# A Helical Minibinder Against a SiaC Family Protein

The surface covered by this 84-residue minibinder comprised two target helices, with exposed hydrophobic side chains, and neighbouring loops rich in acidic residues. The target was a SiaC family regulatory phosphoprotein domain-containing protein from unclassified Bacteroidota, possibly one domain of it. All structures and binding effects described here were computed, not measured.

Target sequence: MRKLIIDQTLNSPRVIFDPEINRFEISGESRPSDVATFYLEILKWFDDYASYLNKSQELKEPVVFNFDLEYFNSSSAKYILDFVKQIGDVRSKGKNLAIKWHYDKDDLDMLQVGHEMSKISRTPFDYVQKDIE

Starting binder: SREELLKVVEEVARELEEFIRKLAKRGKDWTLEELILLVRVEMRNARRKILKIHGEDDKELIDELFKALFDSMIRRVRRLFRNN

In silico complex, binder last:
């Protein structure tokens, strides 16, 4: 299964989805000038990964997608929600996938955004409070 | 000052109302829950920007104003969704 590596820019997050080392994270800030191109690459990768999981043996360890975004605009939020829904769909079919939603200690709004995405996608999240000191 | 902060929050309220009206014109592209999520994202981004400018001295007032603003905007979103 191929990995997806996207370098961080001032306007777009870093992406590391690497099944070989069981590392799945998206981090930084999201305000891409071409939001569709950025997120459709992620959604396409995940569609391929979901197909791979359907043909593979059972996962030995949980696959944990870490969402560690310090900022995203509303256009990004729609695509992030779509991605979370797709993770939730695969999880609902019995695959051992999980979501960790990171938020800064002083950014309770980001925590609440995570709660709302969890509700909409019908997918439980784990929440990780970051100490930003 | 309190008066300056109220004017900034009123400006945010007008921008959010316009954002909501634009989303509502697209009709059935959004569920109610998705509209609420997008409002929360916009409000989080606005509050964080205002906190950077006005700092810790005004944090409690900013939090109170944004709580009231969020409640008002959610009532408006529910009303618009129900009427469409």
């Amino acid at each position: 299964m191929r990995k997806l590596i996207i370098d961080q820019t001032l306007n777009s997050p870093r992406v590391i989805f690497d099944p070989e080392i069981n590392r799945f994270e998206i981090s930084g800030e999201s305000r891409p000038s071409d939001v569709a191109t950025f997120y459709l690459e992620i959604l396409k990768w995940f569609d391929d990964y979901a197909s791979y999981l359907n043909k593979s043996q059972e996962l030995k360890e949980p696959v944990v997608f870490n969402f560690d975004l310090e900022y995203f605009n509303s256009s990004s939020a729609k695509y992030i929600l779509d991605f979370v829904k797709q993770i939730g769909d695969v999880r609902s079919k019995g695959k051992n996938l999980a979501i960790k939603w990171h938020y800064d200690k002083d950014d309770l709004d980001m925590l609440q955004v995570g709660h709302e995405m969890s509700k909409i996608s019908r997918t439980p999240f784990d929440y990780v409070q970051k100490d930003i000191e | 000052s309190r008066e300056e902060l109220l004017k900034v929050v009123e400006e945010v309220a007008r921008e959010l109302e316009e954002f909501i009206r634009k989303l509502a014109k697209r009709g059935k592209d959004w569920t109610l829950e998705e509209l609420i999520l997008l409002v929360r994202v916009e409000m989080r981004n606005a509050r964080r920007k205002i906190l950077k400018i006005h700092g810790e001295d005004d944090k409690e007032l900013i939090d109170e104003l944004f709580k009231a603003l969020f409640d008002s905007m959610i009532r408006r979103v529910r009303r618009l969704f129900r009427n469409n």

Each round mutated the reference, meaning the best design so far, initially the starting binder. Mutated residues are always the binder's, and their contact partners the target's. Mutations came in groups, so individual explanations are inferences.

## Round 1

Glu34Trp, Leu37Arg and Val41Ile altered the binder's second helix. Glu34 had touched target Leu81 and paired with Lys85; Leu37 had met Leu81, Met117 and Ile120; Val41 had met Phe72, Ala77 and Val113. Predicted affinity declined sharply. No reliable pose emerged, perhaps because arginine brought charge into a hydrophobic patch.

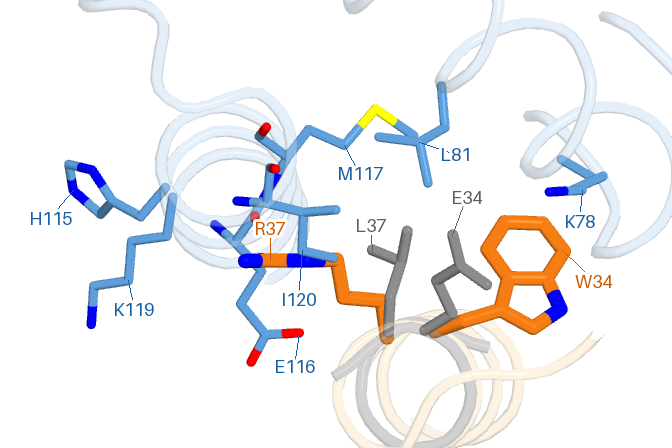
Glu34Trp and Leu37Arg overlaid on the reference pose near Leu81, Met117 and Ile120, with old side chains gray, new ones orange and target residues blue. The close-ups each come from a single predicted structure, whose polar contacts are dashed; only those that persist from model to model count as bonds in the text.

## Round 2

Glu33Pro, Val41Ala and Glu42Gln replaced a contact with target Ile120, the valine's hydrophobic packing and a hydrogen bond to Ser74. When they were introduced, modelled binding was greatly weakened. Pro33 still met Ile120, but Ala41 only grazed Phe72 and Val113, and Gln42 lost the hydrogen bond, suggesting a loosened interface centre.

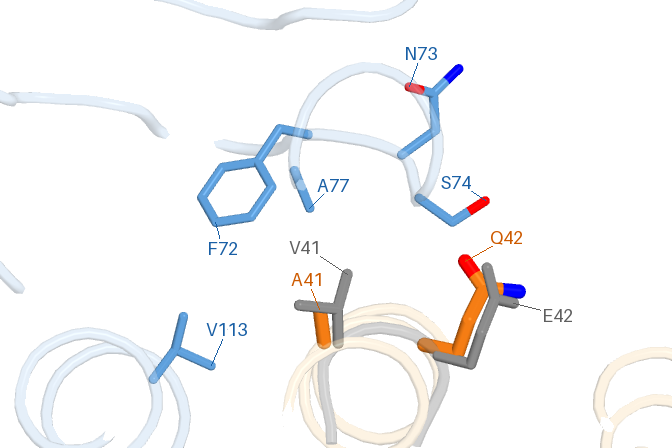
Val41Ala and Glu42Gln beside target Phe72, Ser74 and Val113.

## Round 3

Glu34Met, Leu37Lys and Glu42Asp changed the partners of target Lys85, the Leu81 patch and Ser74. Together they gave a severely compromised predicted affinity. The binder could not be placed with confidence; burying lysine was probably costly, and aspartate may have been too short.

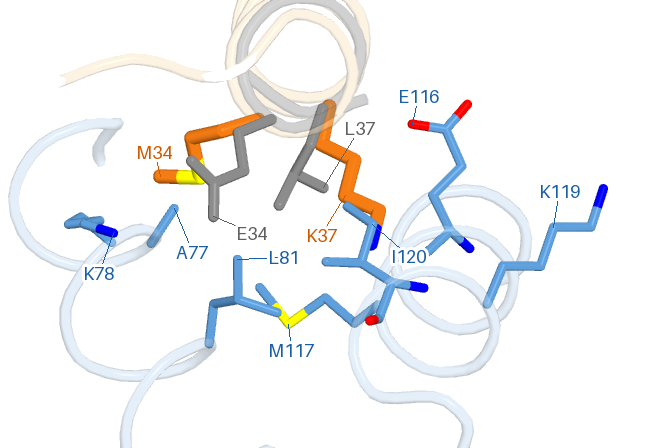
Glu34Met and Leu37Lys overlaid on the reference pose near Leu81, Met117 and Ile120.

## Round 4

Glu33Tyr, Glu34Arg, Arg40Gln and Val41Lys came next. Arg40 had lain along target Gln112 and Val113 and paired with Glu116; the others had met Ile120, Lys85 and the Phe72 patch, respectively. Computed affinity fell steeply. The pose was uncertain, plausibly because two salt bridges were forfeited and lysine faced nonpolar surroundings.

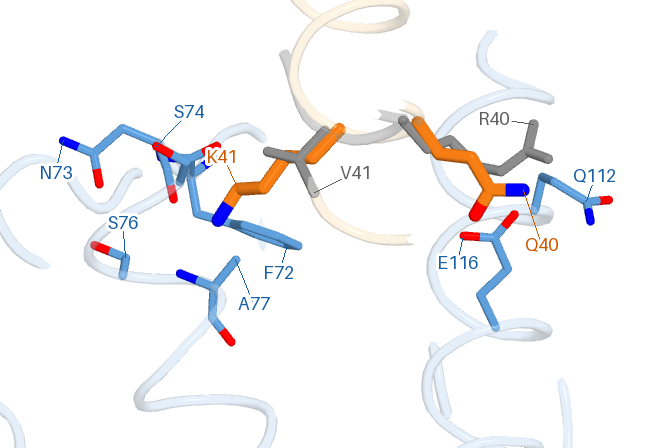
Val41Lys and Arg40Gln overlaid on the reference pose near Phe72, Ala77 and Glu116.

## Round 5

Glu34Asn and Arg47Met replaced salt-bridge partners of target Lys85 and Asp109, while Ile36Val and Leu38Ile changed residues grazing Glu116 and resting on Ser74. Binding was predicted to be much weaker. The conservative changes preserved their contacts, but both bridges vanished, as did binder Arg48's link to Asp104, pointing to lost charge pairing.

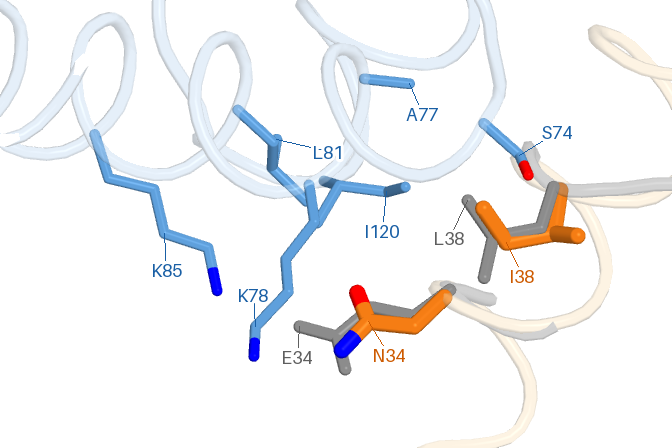
Glu34Asn and Leu38Ile near target Ser74, Leu81 and Lys85.

## Round 6

Glu34Asn returned with Arg47Tyr and Arg48Glu, removing partners of target Lys85, of Asp109, and of Asp104 and Asp107. The resulting affinity was modelled as far poorer. No dependable pose was found, and glutamate at 48 would probably be repelled by the aspartates.

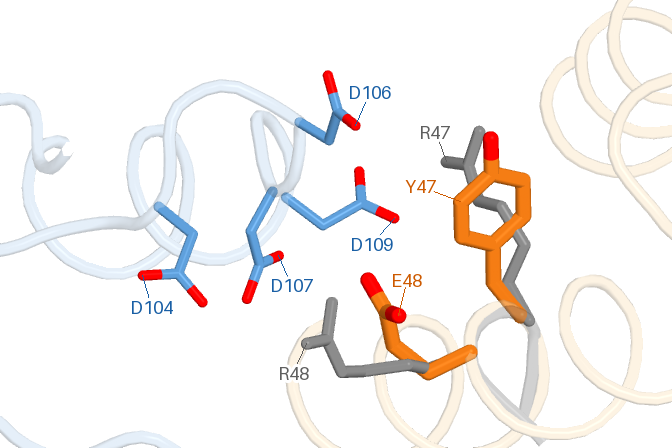
Arg48Glu and Arg47Tyr near target Asp104, Asp107 and Asp109.

## Round 7

Phe19Met, Glu34Met and Arg40Ala changed a first-helix contact with target Ser74 and the partners of Lys85 and Glu116. Predicted affinity showed a clear decline. Met19 made no lasting contact, both salt bridges disappeared, and binder Val41 and Glu42 lost some packing, consistent with a looser fit.

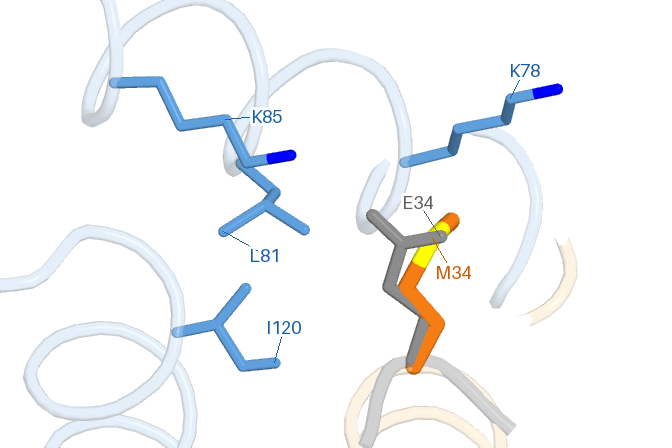
Glu34Met near target Leu81, Lys85 and Ile120.

## Round 8

Trp30Phe changed a loop residue resting on target Lys78, Arg47Lys changed the partner of Asp109, and Asn83Gln lay outside the interface. With these in place, computed binding improved. Phe30 and Lys47 preserved the old interactions, while binder Arg48 released Asp104, so the contacts did not explain the gain. This variant became the reference.

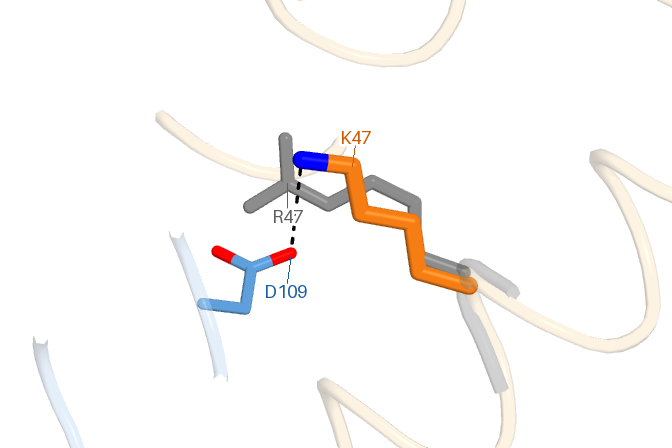
Arg47Lys beside target Asp109.

## Round 9

Leu37Ala, Arg40Phe, Glu42Arg and Arg48His altered residues engaging the target's Leu81 patch, Glu116, Ser74 and, at this stage, Glu70 and Asp107. They left predicted affinity heavily compromised. Phe40 packed against Asp109, Gln112 and Val113, but the other replacements barely reached the target. The new packing apparently could not offset the lost bonds and hydrophobic cover.

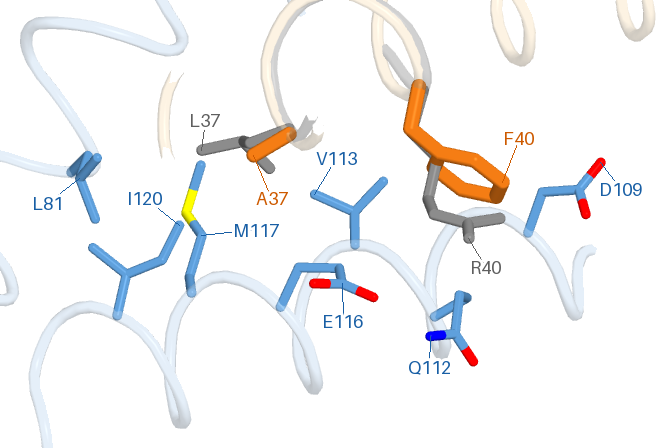
Arg40Phe and Leu37Ala near target Val113, Glu116 and Ile120.

## Round 10

Phe19Ser, Phe30His and Leu37Tyr changed contacts with target Ser74, Lys78 and the Leu81 patch. Arg44Ile replaced a residue that bonded to the Glu70 backbone, paired with Asp107 and touched Asp109. Modelled affinity dropped far below the reference. Tyr37 kept its packing and bonded to the Ala77 backbone, but may have displaced its neighbours. Ser19 and His30 largely disengaged, and Ile44 retained only Asp109.

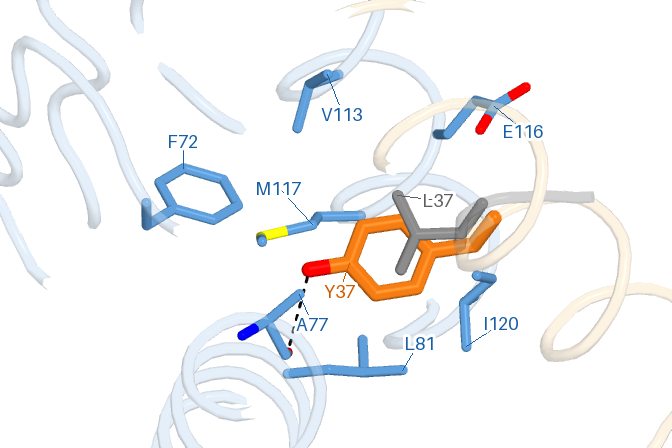
Leu37Tyr among target Ala77, Leu81, Met117 and Ile120.

## Round 11

Leu37Phe, Glu42Tyr, Arg44Phe and Asn45Val were combined. Asn45 had rested on target Tyr71 and bonded to the Phe72 backbone; the others had engaged the Leu81 patch, Ser74 and the acidic loops. Predicted binding weakened greatly. No convincing pose remained, possibly because several polar anchors were removed together.

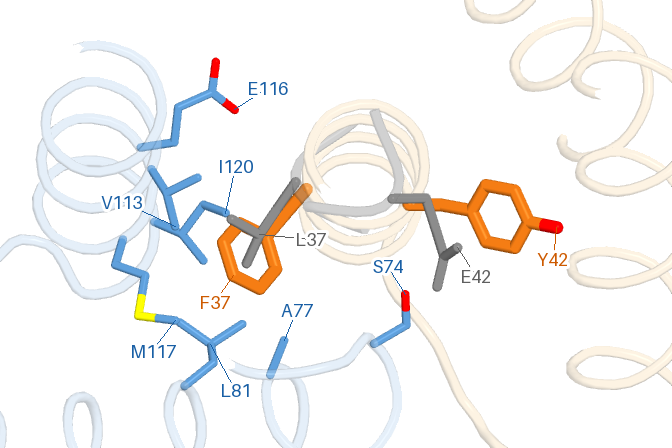
Leu37Phe and Glu42Tyr near target Ser74, Leu81 and Met117.

## Round 12

Phe30Gln, Leu37Asp and Arg44Tyr replaced partners of target Lys78, the Leu81 patch, and Glu70 and Asp107. Computed affinity was severely reduced. The binder's position was unresolved, and a carboxylate among hydrophobic residues was a likely liability.

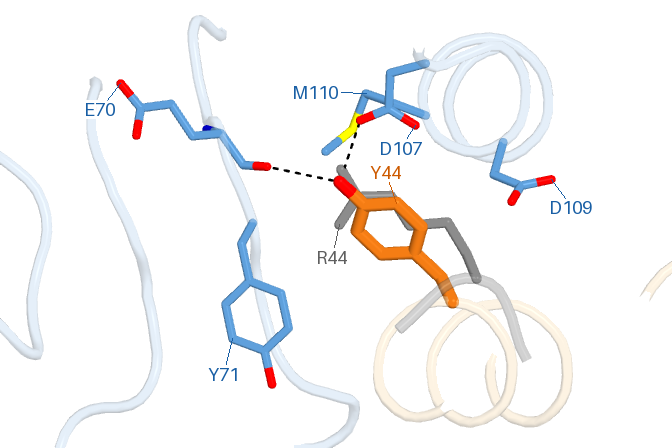
Arg44Tyr near target Glu70, Asp107 and Asp109.

## Round 13

Phe19Arg and Leu38Ile changed residues on target Ser74, while Lys47Glu and Arg48Val replaced cations facing the acidic loops. Predicted affinity declined markedly. Arg19 hydrogen-bonded to Ser74, but Ile38 only brushed it, Val48 disengaged and Glu47 sat near Asp109. Repulsion and lost salt bridges probably outweighed the new bond.

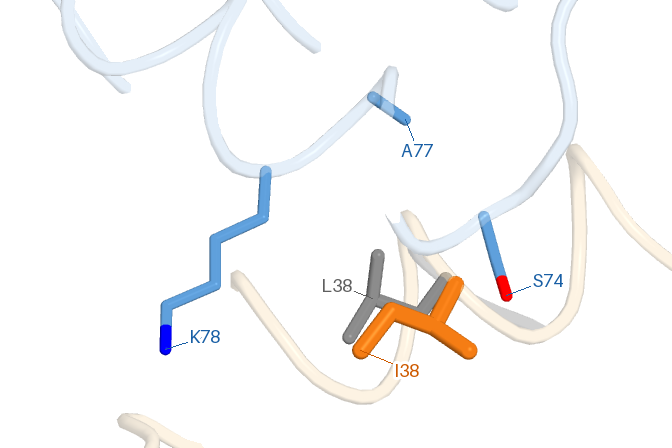
Leu38Ile near target Ser74, Ala77 and Lys78.

## Round 14

Glu33Pro changed a residue then touching target Ile120 and pairing with Lys119, and Leu38Phe one resting on Ser74. Ile53Glu and Arg82Ala lay outside the interface. When these were introduced, modelled binding improved.

Pro33 kept only Ile120, while Phe38 spanned Ser74, Ala77 and Lys78. Binder Glu42 gained a bond to the Ser74 backbone, Arg48 regained Asp104, Val41 exchanged Ala77 for Asn73, and Leu37 left Leu81. The broader aromatic contact may have helped, though no variant isolated it. All four mutations entered the reference.

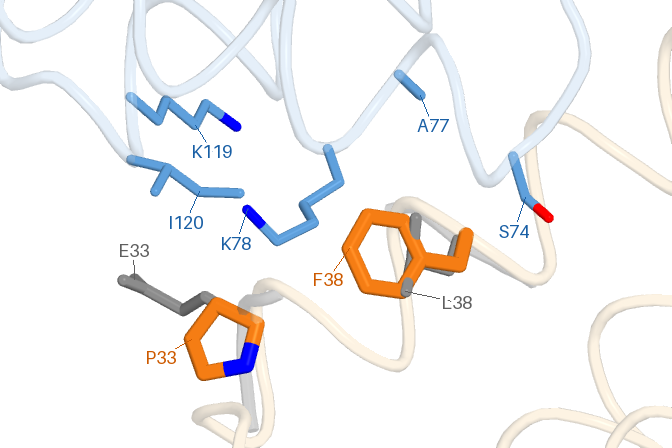
Leu38Phe and Glu33Pro near target Ser74, Ala77, Lys78 and Ile120.

## Round 15

Phe30Ile, Glu34Leu, Phe38Ser and Arg44Tyr replaced both rings on target Lys78 and the partners of Lys85 and Asp107. They gave a much poorer predicted affinity. Leu34 reached Lys78, and Tyr44 hydrogen-bonded to Asp107 and touched Met110, but Ile30 and Ser38 largely withdrew. Lost aromatic cover and salt bridges probably dominated.

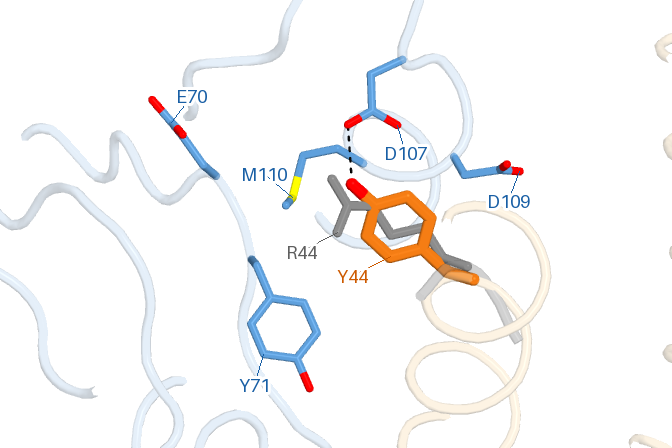
Arg44Tyr near target Asp107, Asp109 and Met110.

## Round 16

Phe19Ser and Glu42Arg altered contacts with target Ser74, Arg40His the bridge to Glu116, and Asn45Arg the bond to the Phe72 backbone. Computed affinity fell sharply. Ser19 disengaged, while His40, Arg42 and Arg45 hydrogen-bonded to Glu116, Ser74 and Tyr71, respectively. These bonds seemingly could not replace the lost backbone bonds and salt bridges, including binder Arg48's to Asp104 and Asp106.

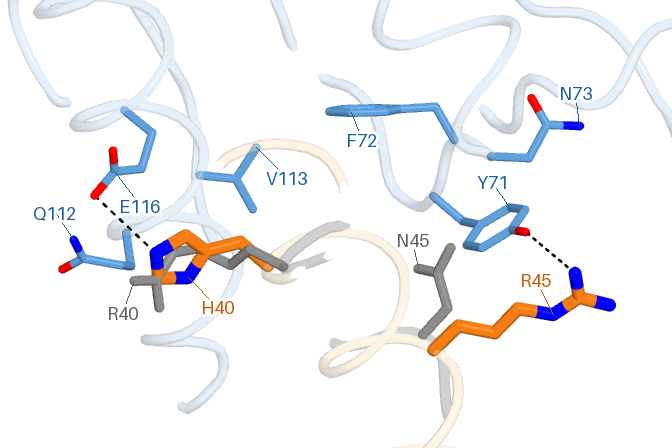
Arg40His and Asn45Arg near target Tyr71, Phe72 and Glu116.

## Round 17

Glu34Lys, Arg44Leu and Arg48Gln replaced partners of target Lys85 and the acidic loops, and Phe38Tyr modified the ring spanning Ser74, Ala77 and Lys78. Binding was predicted to weaken greatly. Tyr38 retained Ala77 and Lys78, but Lys34 approached the like-charged Lys85, and neither Leu44 nor Gln48 could form salt bridges. Charge mismatch was the likely cause.

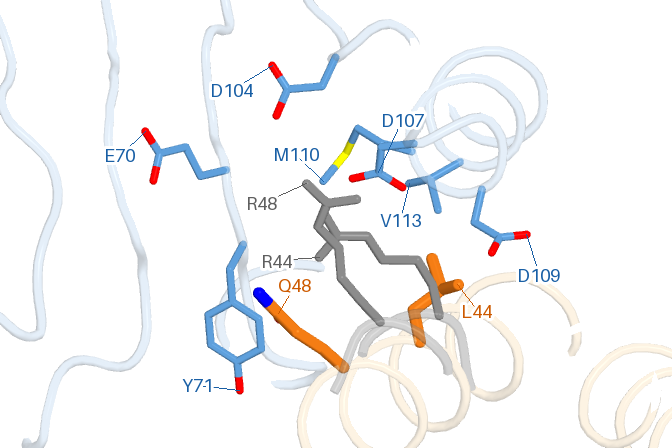
Arg44Leu and Arg48Gln near target Glu70, Asp104 and Asp107.

## Round 18

Phe19Ser, Phe30Gln, Phe38Gln and Glu42Lys changed the residues covering target Ser74, Ala77 and Lys78. They gave a clearly lower modelled affinity. Gln38 and Lys42 still engaged Ser74, the latter by a hydrogen bond, but Ser19 lost contact and Gln30 merely skimmed Lys78. Reduced aromatic packing was a plausible cause.

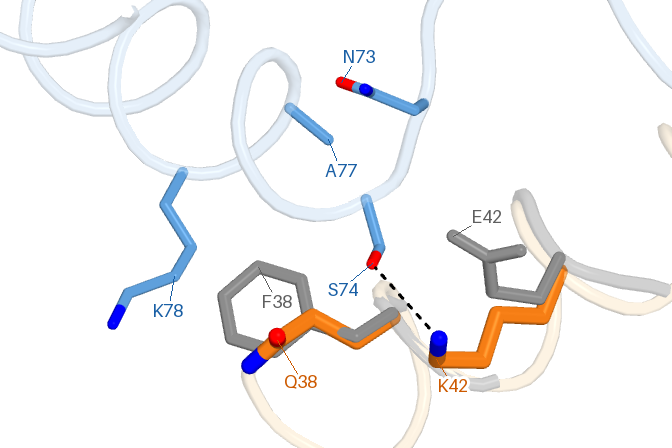
Phe38Gln and Glu42Lys near target Ser74, Ala77 and Lys78.

## What the Target Favors

The best design came from round 14 and carried Trp30Phe, Glu33Pro, Leu38Phe, Arg47Lys, Ile53Glu, Arg82Ala and Asn83Gln. Its predicted binding was far better than the starting binder's, with a confidently modelled interface.

Final binder: SREELLKVVEEVARELEEFIRKLAKRGKDFTLPELILFVRVEMRNAKRKILKEHGEDDKELIDELFKALFDSMIRRVRRLFAQN

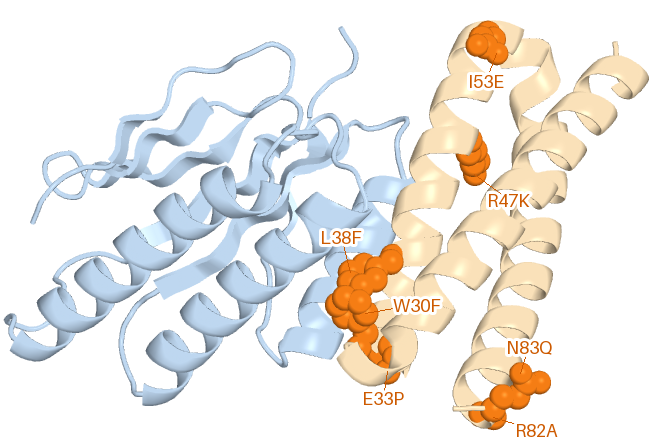
The final complex, with the target pale blue, the binder pale orange and side chains differing from the start as orange spheres.

The predictions favored a hydrophobic centre, with binder Leu37 on target Met117 and Ile120 and binder Val41 on Phe72 and Val113. Beside it, phenylalanines at binder positions 19, 30 and 38 covered the Ser74 to Lys78 stretch, and proline was tolerated at 33. Binder Glu42 and Asn45 supplied hydrogen bonds to target Ser74 and the Phe72 backbone.

Around this centre, the predictions favored complementary charges: an acid at binder position 34 for target Lys85, arginine at 40 for Glu116, and cations at 44, 47 and 48 for Asp104, Asp106, Asp107 and Asp109. They disfavored combinations that charged or shrank positions 37 and 41, stripped the aromatic cover, sacrificed backbone hydrogen bonds, or neutralized or reversed these charges.